Biochemist: An isoleucine on a target helix sits amid the nanobody's aromatic side chains. The target is a DUF4936 domain-containing protein from Betaproteobacteria, possibly just one domain of it.

Target sequence: MQTLFVYYKLPVTEHDKWRPQVEAFQNELRQKWSGLSTSLMQRPEATPEGIETWMEIYSHEKGVTQEIMDSIAALAIAHGLPPKRMAEFFIPLR

Starting nanobody: EVQLVESGGGLVQPGGSLRLSCAASGYTYIIRAMGWYRQAPGKGREFVAAITRSGRTYYADSVKGRFTISRDNSKNTVYLQMNSLRAEDTAVYYCAAYTMTGEIEFYWGQGTQVTVSS

Structural biologist: That is target Ile77, with Asp70 earlier on the same helix and a strand around Arg85 nearby. Numbering is sequential along each chain. All structures and binding effects here are computed, not measured. Each step is compared with the parent, the best design so far.

Biochemist: What does Thr52→Ser do in the binder's CDR2?

Structural biologist: Thr52 rests against target Asp70. The modelled interface improves, and Ser52 is carried forward. Serine keeps that contact, so dropping the methyl group may simply ease a tight fit.

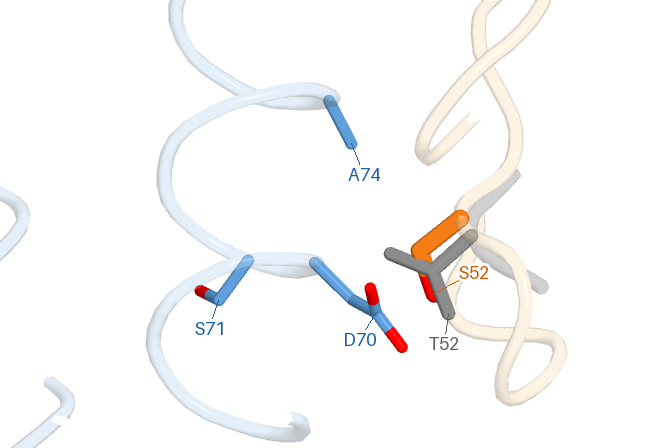
Binder Thr52→Ser near target Asp70, Ser71 and Ala74, with the old side chain gray, the new one orange and target residues blue. Each close-up shows one of several predicted models, with close polar atoms joined by dashes; the text follows the consensus of the predictions, so the two can differ.

Biochemist: And Arg56→Tyr, in the same loop?

Structural biologist: Arg56 touches target Trp33 and forms a salt bridge with Glu67. Tyrosine improves the modelled interface and joins the parent. It lies against target Trp33, Glu67 and Ser71 and hydrogen-bonds to Glu67, probably suiting a patch that is part aromatic, part polar. Binder Ser54 also gains a hydrogen bond to target Asp70.

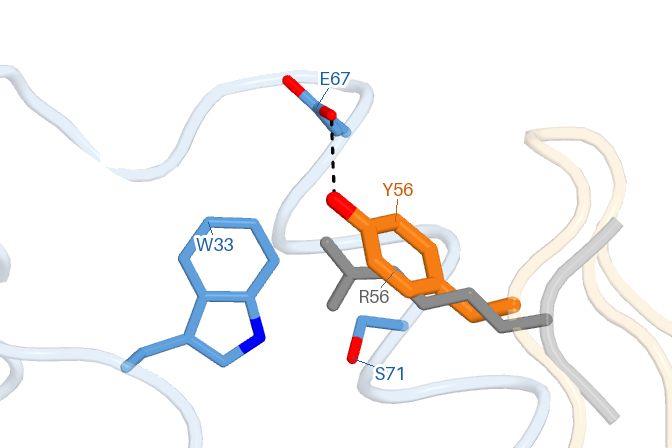
Binder Arg56→Tyr with target Trp33, Glu67 and Ser71.

Biochemist: What about Arg32→Leu with Ser52→Gln?

Structural biologist: Arg32, in CDR1, hydrogen-bonds to target Gln66, touches Met69 and forms a salt bridge with Asp70, which Ser52 also touches. The modelled interface deteriorates sharply. Leucine offers only nonpolar contact with target Met69 and Ala73. Glutamine bonds to target Ser71, but binder Ser54 and Tyr56 lose their hydrogen bonds. Either substitution could be responsible.

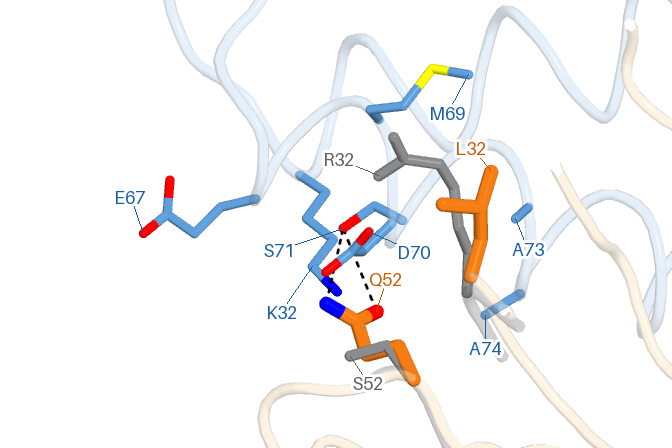
Binder Arg32→Leu and Ser52→Gln with target Glu67, Met69, Asp70, Ser71 and Ala73.

Biochemist: Suppose Arg32→Pro comes alone?

Structural biologist: This replaces the link to target Gln66, Met69 and Asp70, and the modelled interface deteriorates. Proline only grazes target Asp70 and Ala73, and the missing polar bonds are the likely cost.

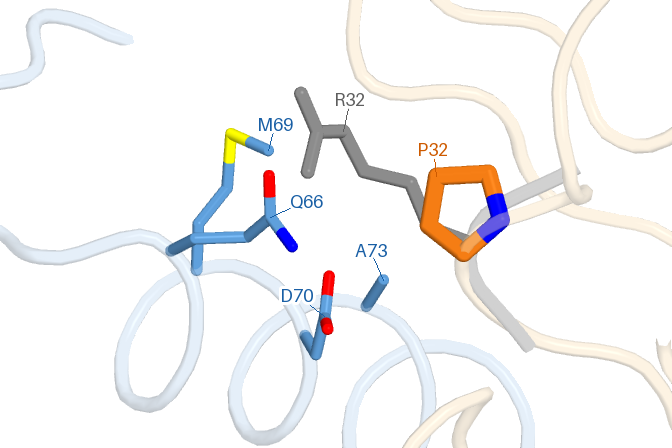
Binder Arg32→Pro with target Gln66, Met69, Asp70 and Ala73.

Biochemist: How does Ser52→Thr fare now?

Structural biologist: Ser52 sits against target Asp70. Restoring threonine brings a large deterioration in the modelled interface. That contact survives, but binder Ser54 loses its bond to Asp70, and Tyr56 loses its hold on target Trp33 and its bond to Glu67. The methyl group may push the loop out of place.

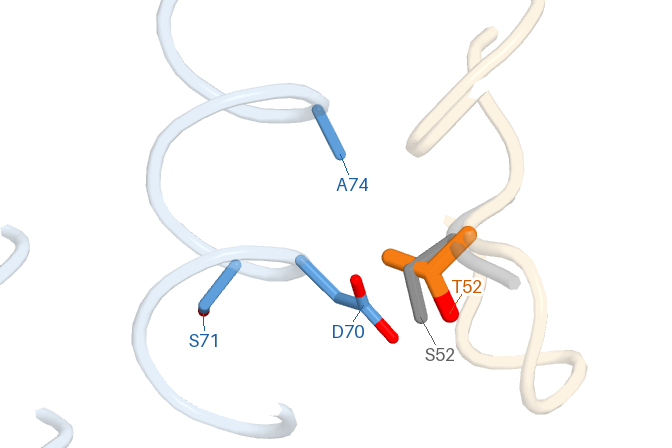
Binder Ser52→Thr with target Asp70, Ser71 and Ala74.

Biochemist: What of Tyr58→Met, further along CDR2?

Structural biologist: Tyr58 covers target Lys32, Ala74 and Leu75 and hydrogen-bonds to Ser71. With methionine the modelled interface deteriorates. Only the Leu75 contact remains, and binder Tyr56 loses its bond to target Glu67. In this parent, a flexible chain seems a poor substitute for the ring.

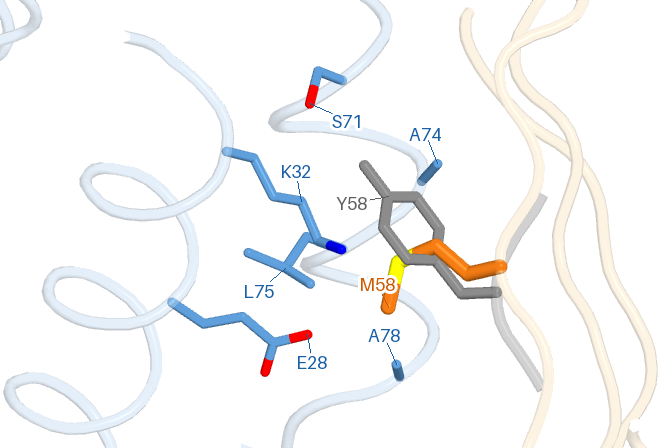
Binder Tyr58→Met with target Lys32, Ser71, Ala74 and Leu75.

Biochemist: Take Ala50→Tyr, Tyr58→Leu and Gly102→Tyr together.

Structural biologist: Ala50 touches target Ala74 and Ile77, Tyr58 has the contacts just described, and Gly102 in CDR3 pairs with the backbone of target Ala87. The modelled interface deteriorates greatly, and the nanobody shifts. Tyr50 now meets target Glu67, Asp70 and Ser71, Leu58 meets Trp33, and Tyr102 keeps the backbone bond. Binder Tyr37 loses its bond to target Ile77. Crowding at position 50 is plausible but not isolated.

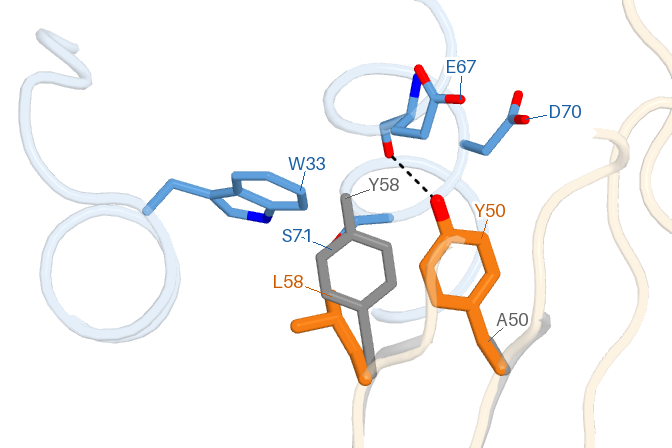
Binder Tyr58→Leu and Ala50→Tyr with target Trp33, Glu67, Asp70 and Ser71, the old binder laid onto the new pose.

Biochemist: And Thr101→Ser with Phe106→Thr, both in CDR3?

Structural biologist: Thr101 has no lasting contact, while Phe106 leans on target Ala76 and Ile77. The modelled interface is essentially unchanged, so the parent stays. Neither new residue engages the target steadily, suggesting that the ring is dispensable.

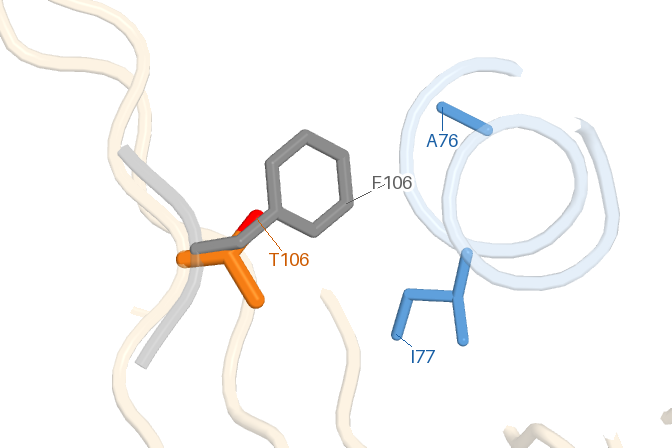
Binder Phe106→Thr with target Ala76 and Ile77.

Biochemist: What happens with Ser52→Gly, Tyr56→Asp and Phe106→Pro?

Structural biologist: Ser52 touches target Asp70, Tyr56 meets Trp33, Glu67 and Ser71, and Phe106 meets Ala76 and Ile77. Together they improve the modelled interface, and all enter the parent. Asp56 forms a salt bridge with target Lys32 and a hydrogen bond to Ser71. Gly52 just brushes target Asp70 and Ala74, and Pro106 makes no steady contact. The charge pair and extra room may both help, but the credit cannot be divided.

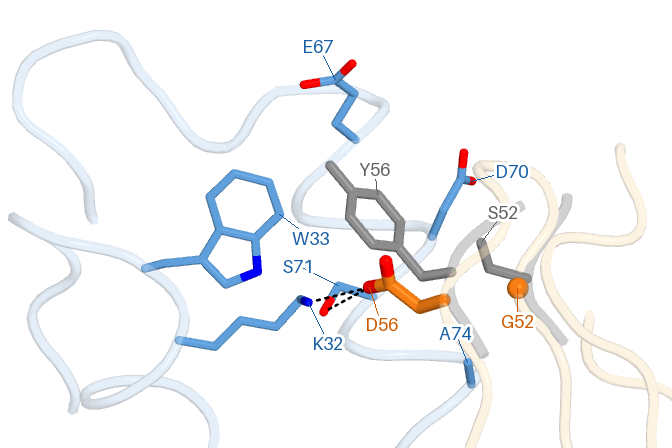
Binder Tyr56→Asp and Ser52→Gly with target Lys32, Trp33, Glu67, Asp70, Ser71 and Ala74.

Biochemist: What about Tyr98→Asn in CDR3?

Structural biologist: Tyr98 lies on target Ala76 and Ile77. The modelled interface holds about level, and tyrosine stays. Asparagine touches target Ala73 and Ile77, so a smaller side chain apparently covers enough of the helix.

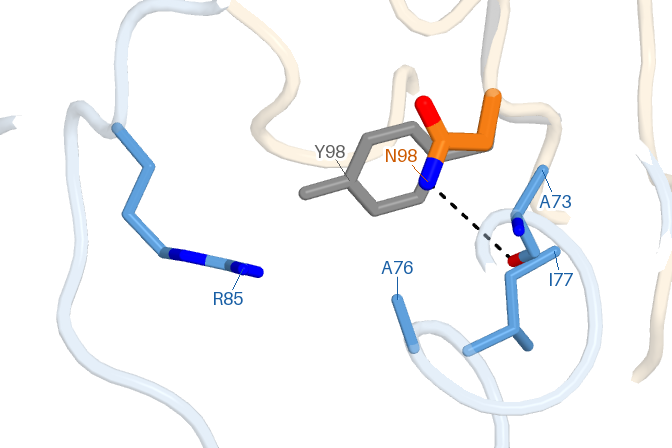
Binder Tyr98→Asn with target Ala73, Ala76, Ile77 and Arg85.

Biochemist: And Arg32→Leu by itself?

Structural biologist: Arg32 still engages target Gln66, Met69 and Asp70. The modelled interface deteriorates steeply. Leucine reaches only target Ala73, and a new salt bridge from binder Glu103 to target Lys84 does not compensate. A hydrocarbon beside the Asp70 carboxylate is probably a poor match.

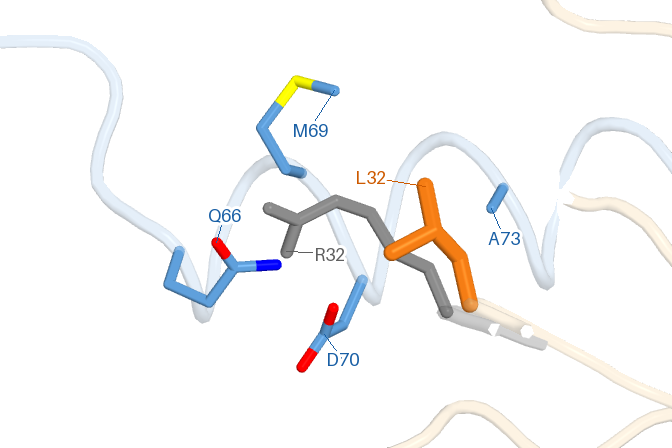
Binder Arg32→Leu with target Gln66, Met69, Asp70 and Ala73.

Biochemist: How does Arg32→Asn compare?

Structural biologist: The same arginine contacts are at stake, and the modelled interface scarcely changes. The parent keeps arginine. Asparagine hydrogen-bonds to target Asp70, which suggests that a polar bond there matters more than a positive charge.

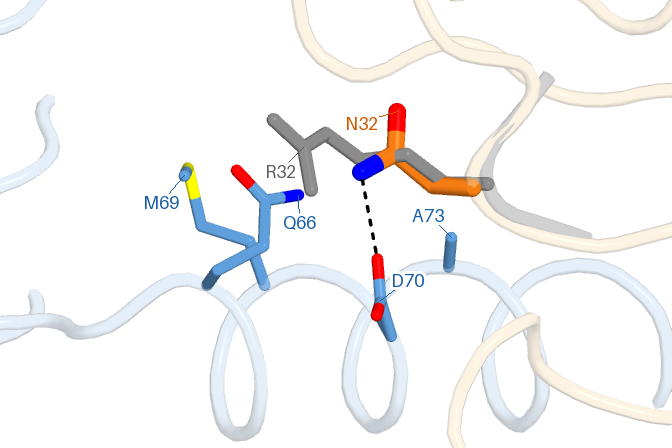
Binder Arg32→Asn with target Gln66, Met69, Asp70 and Ala73.

Biochemist: And Arg32→Gly?

Structural biologist: This removes the side chain spanning target Gln66, Met69 and Asp70. A large deterioration of the modelled interface follows. Glycine makes no steady contact, and binder Arg53 loses its own salt bridge to Asp70, likely compounding the loss.

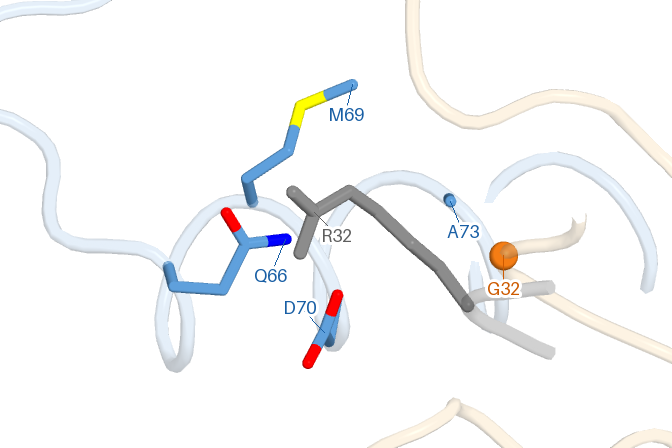
Binder Arg32→Gly with target Gln66, Met69, Asp70 and Ala73.

Biochemist: Back in CDR3, what does Gly102→Pro do?

Structural biologist: Gly102 makes a backbone hydrogen bond with target Ala87. Proline causes the modelled interface to deteriorate. That bond persists, while distant ones, from binder Ser54 and Asp56 to target Asp70 and Ser71, disappear. The local contacts do not explain it.

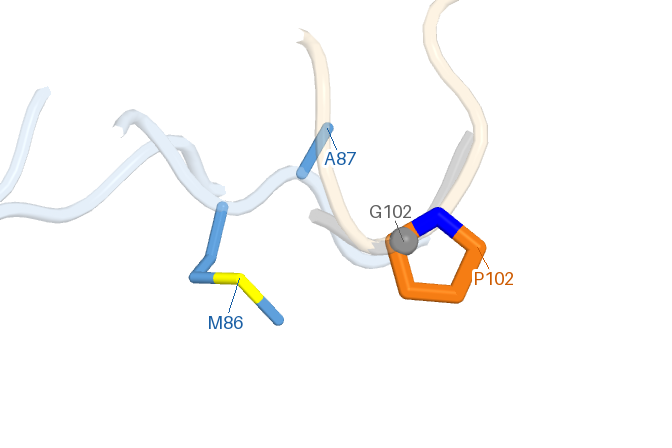
Binder Gly102→Pro with target Met86 and Ala87.

Biochemist: What about Tyr58→Pro with Gly102→Ser?

Structural biologist: Tyr58 now touches target Ala74, Leu75 and Ala78, and Gly102 bonds to Ala87. The modelled interface improves, making this the parent. Pro58 touches only target Ala78, and Ser102 skims Met86 and Ala87. Binder Tyr37 gains a bond to the backbone of target Gly80, Tyr98 meets Arg85, and Ile104 trades Arg85 and Ala87 for Lys84. The nanobody may settle better against the helix end, though neither substitution is isolated.

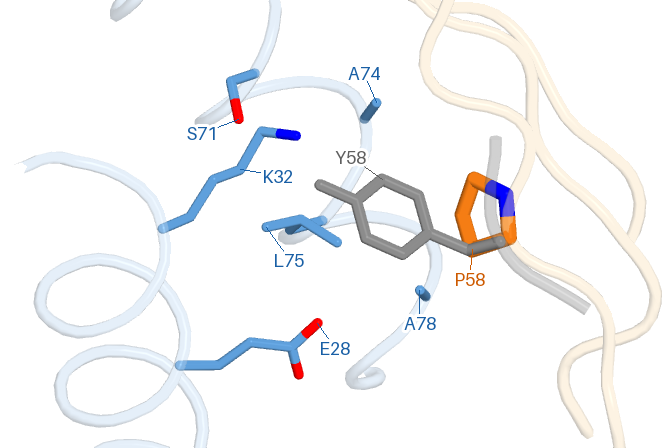
Binder Tyr58→Pro with target Ala74, Leu75 and Ala78.

Biochemist: And Ile104→Leu in CDR3?

Structural biologist: Ile104 rests on target Lys84. Here the modelled interface deteriorates, even though leucine touches target Val6, Arg85, Met86 and Ala87 and bonds to the Arg85 backbone. Binder Tyr37 loses its bond to target Gly80, Tyr98 leaves Arg85, and Glu105 loses its backbone pairing with Lys84. Those losses may outweigh the extra packing.

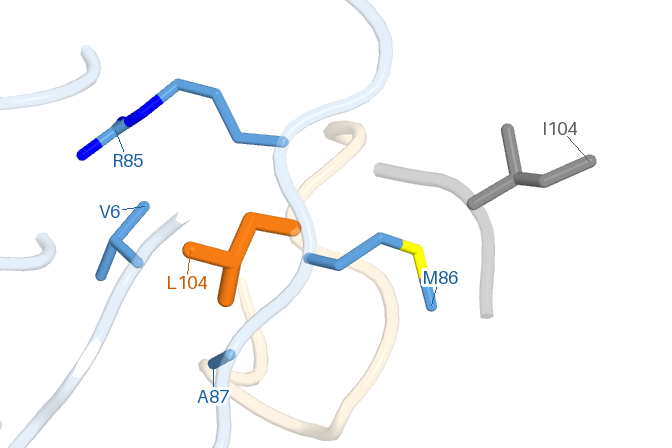
Binder Ile104→Leu with target Val6, Arg85, Met86 and Ala87, the old binder laid onto the new pose.

Biochemist: How about Arg32→Lys with Tyr98→Lys?

Structural biologist: Arg32 holds target Gln66, Met69 and Asp70, while Tyr98 covers Ala73, Ala76, Ile77 and Arg85. The modelled interface deteriorates severely, with no reliable binding arrangement predicted. Lysine at 98 might suit that largely nonpolar patch badly, but either substitution could be the cause.

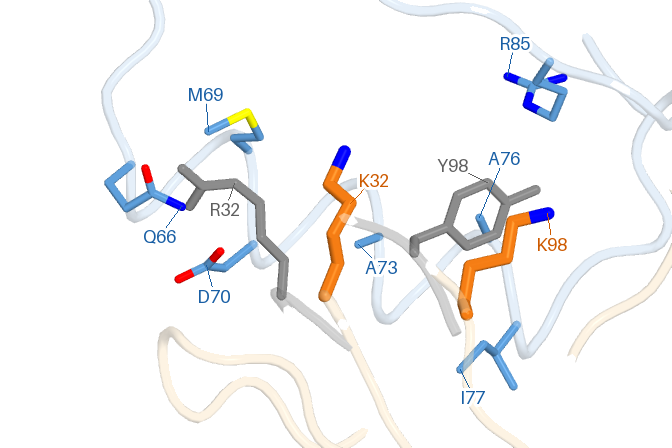
Binder Tyr98→Lys and Arg32→Lys with target Gln66, Met69, Asp70, Ala73, Ala76, Ile77 and Arg85.

Biochemist: And Arg32→Tyr with Glu105→Asp?

Structural biologist: Arg32 has the same partners, and Glu105 in CDR3 pairs with the backbone of target Lys84 and Arg85. The result is a drastic deterioration of the modelled interface. The nanobody's placement is too uncertain to assign contacts or a cause.

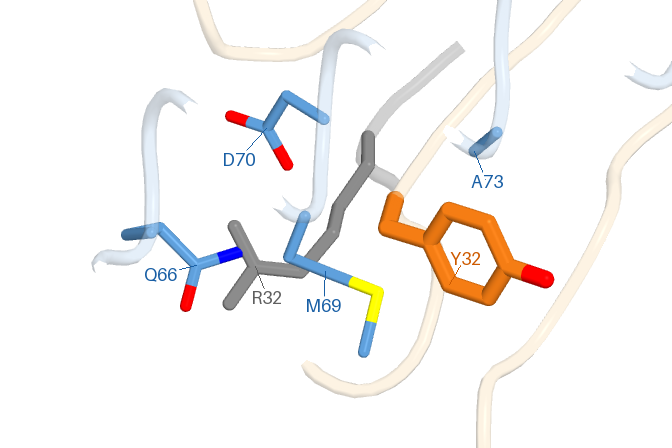
Binder Arg32→Tyr with target Gln66, Met69, Asp70 and Ala73.

Biochemist: What of Arg32→Leu with Arg53→Lys?

Structural biologist: Both arginines, in CDR1 and CDR2, form salt bridges with target Asp70. The modelled interface deteriorates heavily, and no trustworthy complex emerges. Leucine alone was costly earlier, so the effect of lysine remains unknown.

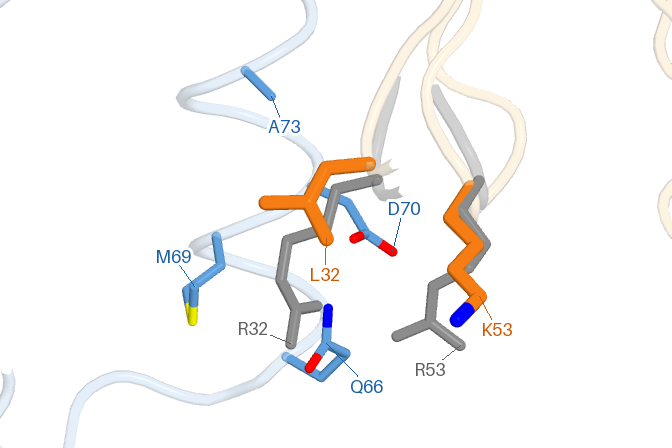
Binder Arg32→Leu and Arg53→Lys with target Gln66, Met69, Asp70 and Ala73.

Biochemist: Which design comes out best?

Structural biologist: The parent carrying Thr52→Gly, Arg56→Asp, Tyr58→Pro, Gly102→Ser and Phe106→Pro. Its modelled interface is greatly improved over the start, though the prediction is only moderately confident.

Final nanobody: EVQLVESGGGLVQPGGSLRLSCAASGYTYIIRAMGWYRQAPGKGREFVAAIGRSGDTPYADSVKGRFTISRDNSKNTVYLQMNSLRAEDTAVYYCAAYTMTSEIEPYWGQGTQVTVSS

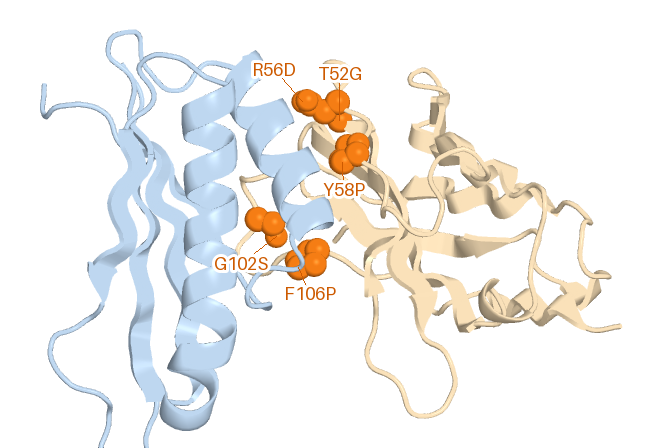
The whole final complex, target pale blue and binder pale orange, with side chains that differ from the start as orange spheres.

Biochemist: So what does this target want from a binder?

Structural biologist: The predictions favor polar partners for target Asp70, supplied by binder Arg32, Arg53 and Ser54. Asparagine is tolerated at 32, whereas leucine, proline and glycine are not. They favor glycine or serine at binder position 52 over threonine. At 56, tyrosine beats arginine, and the best design has an aspartate paired with target Lys32, alongside Pro58, both acquired in combined steps.

The nonpolar helix face from target Ala73 to Ala78 is covered by binder Ala33, Tyr37, Phe47, Ala50, Tyr98 and Met100, although several of these are never varied. Binder Ile104 is preferred over leucine, with the Glu105 backbone pairing to target Lys84 and Arg85, while position 106 appears to need no ring. Avoid methionine at 58 and proline at 102, be wary of bulk at 50, and do not assume that more contacts mean better predicted binding.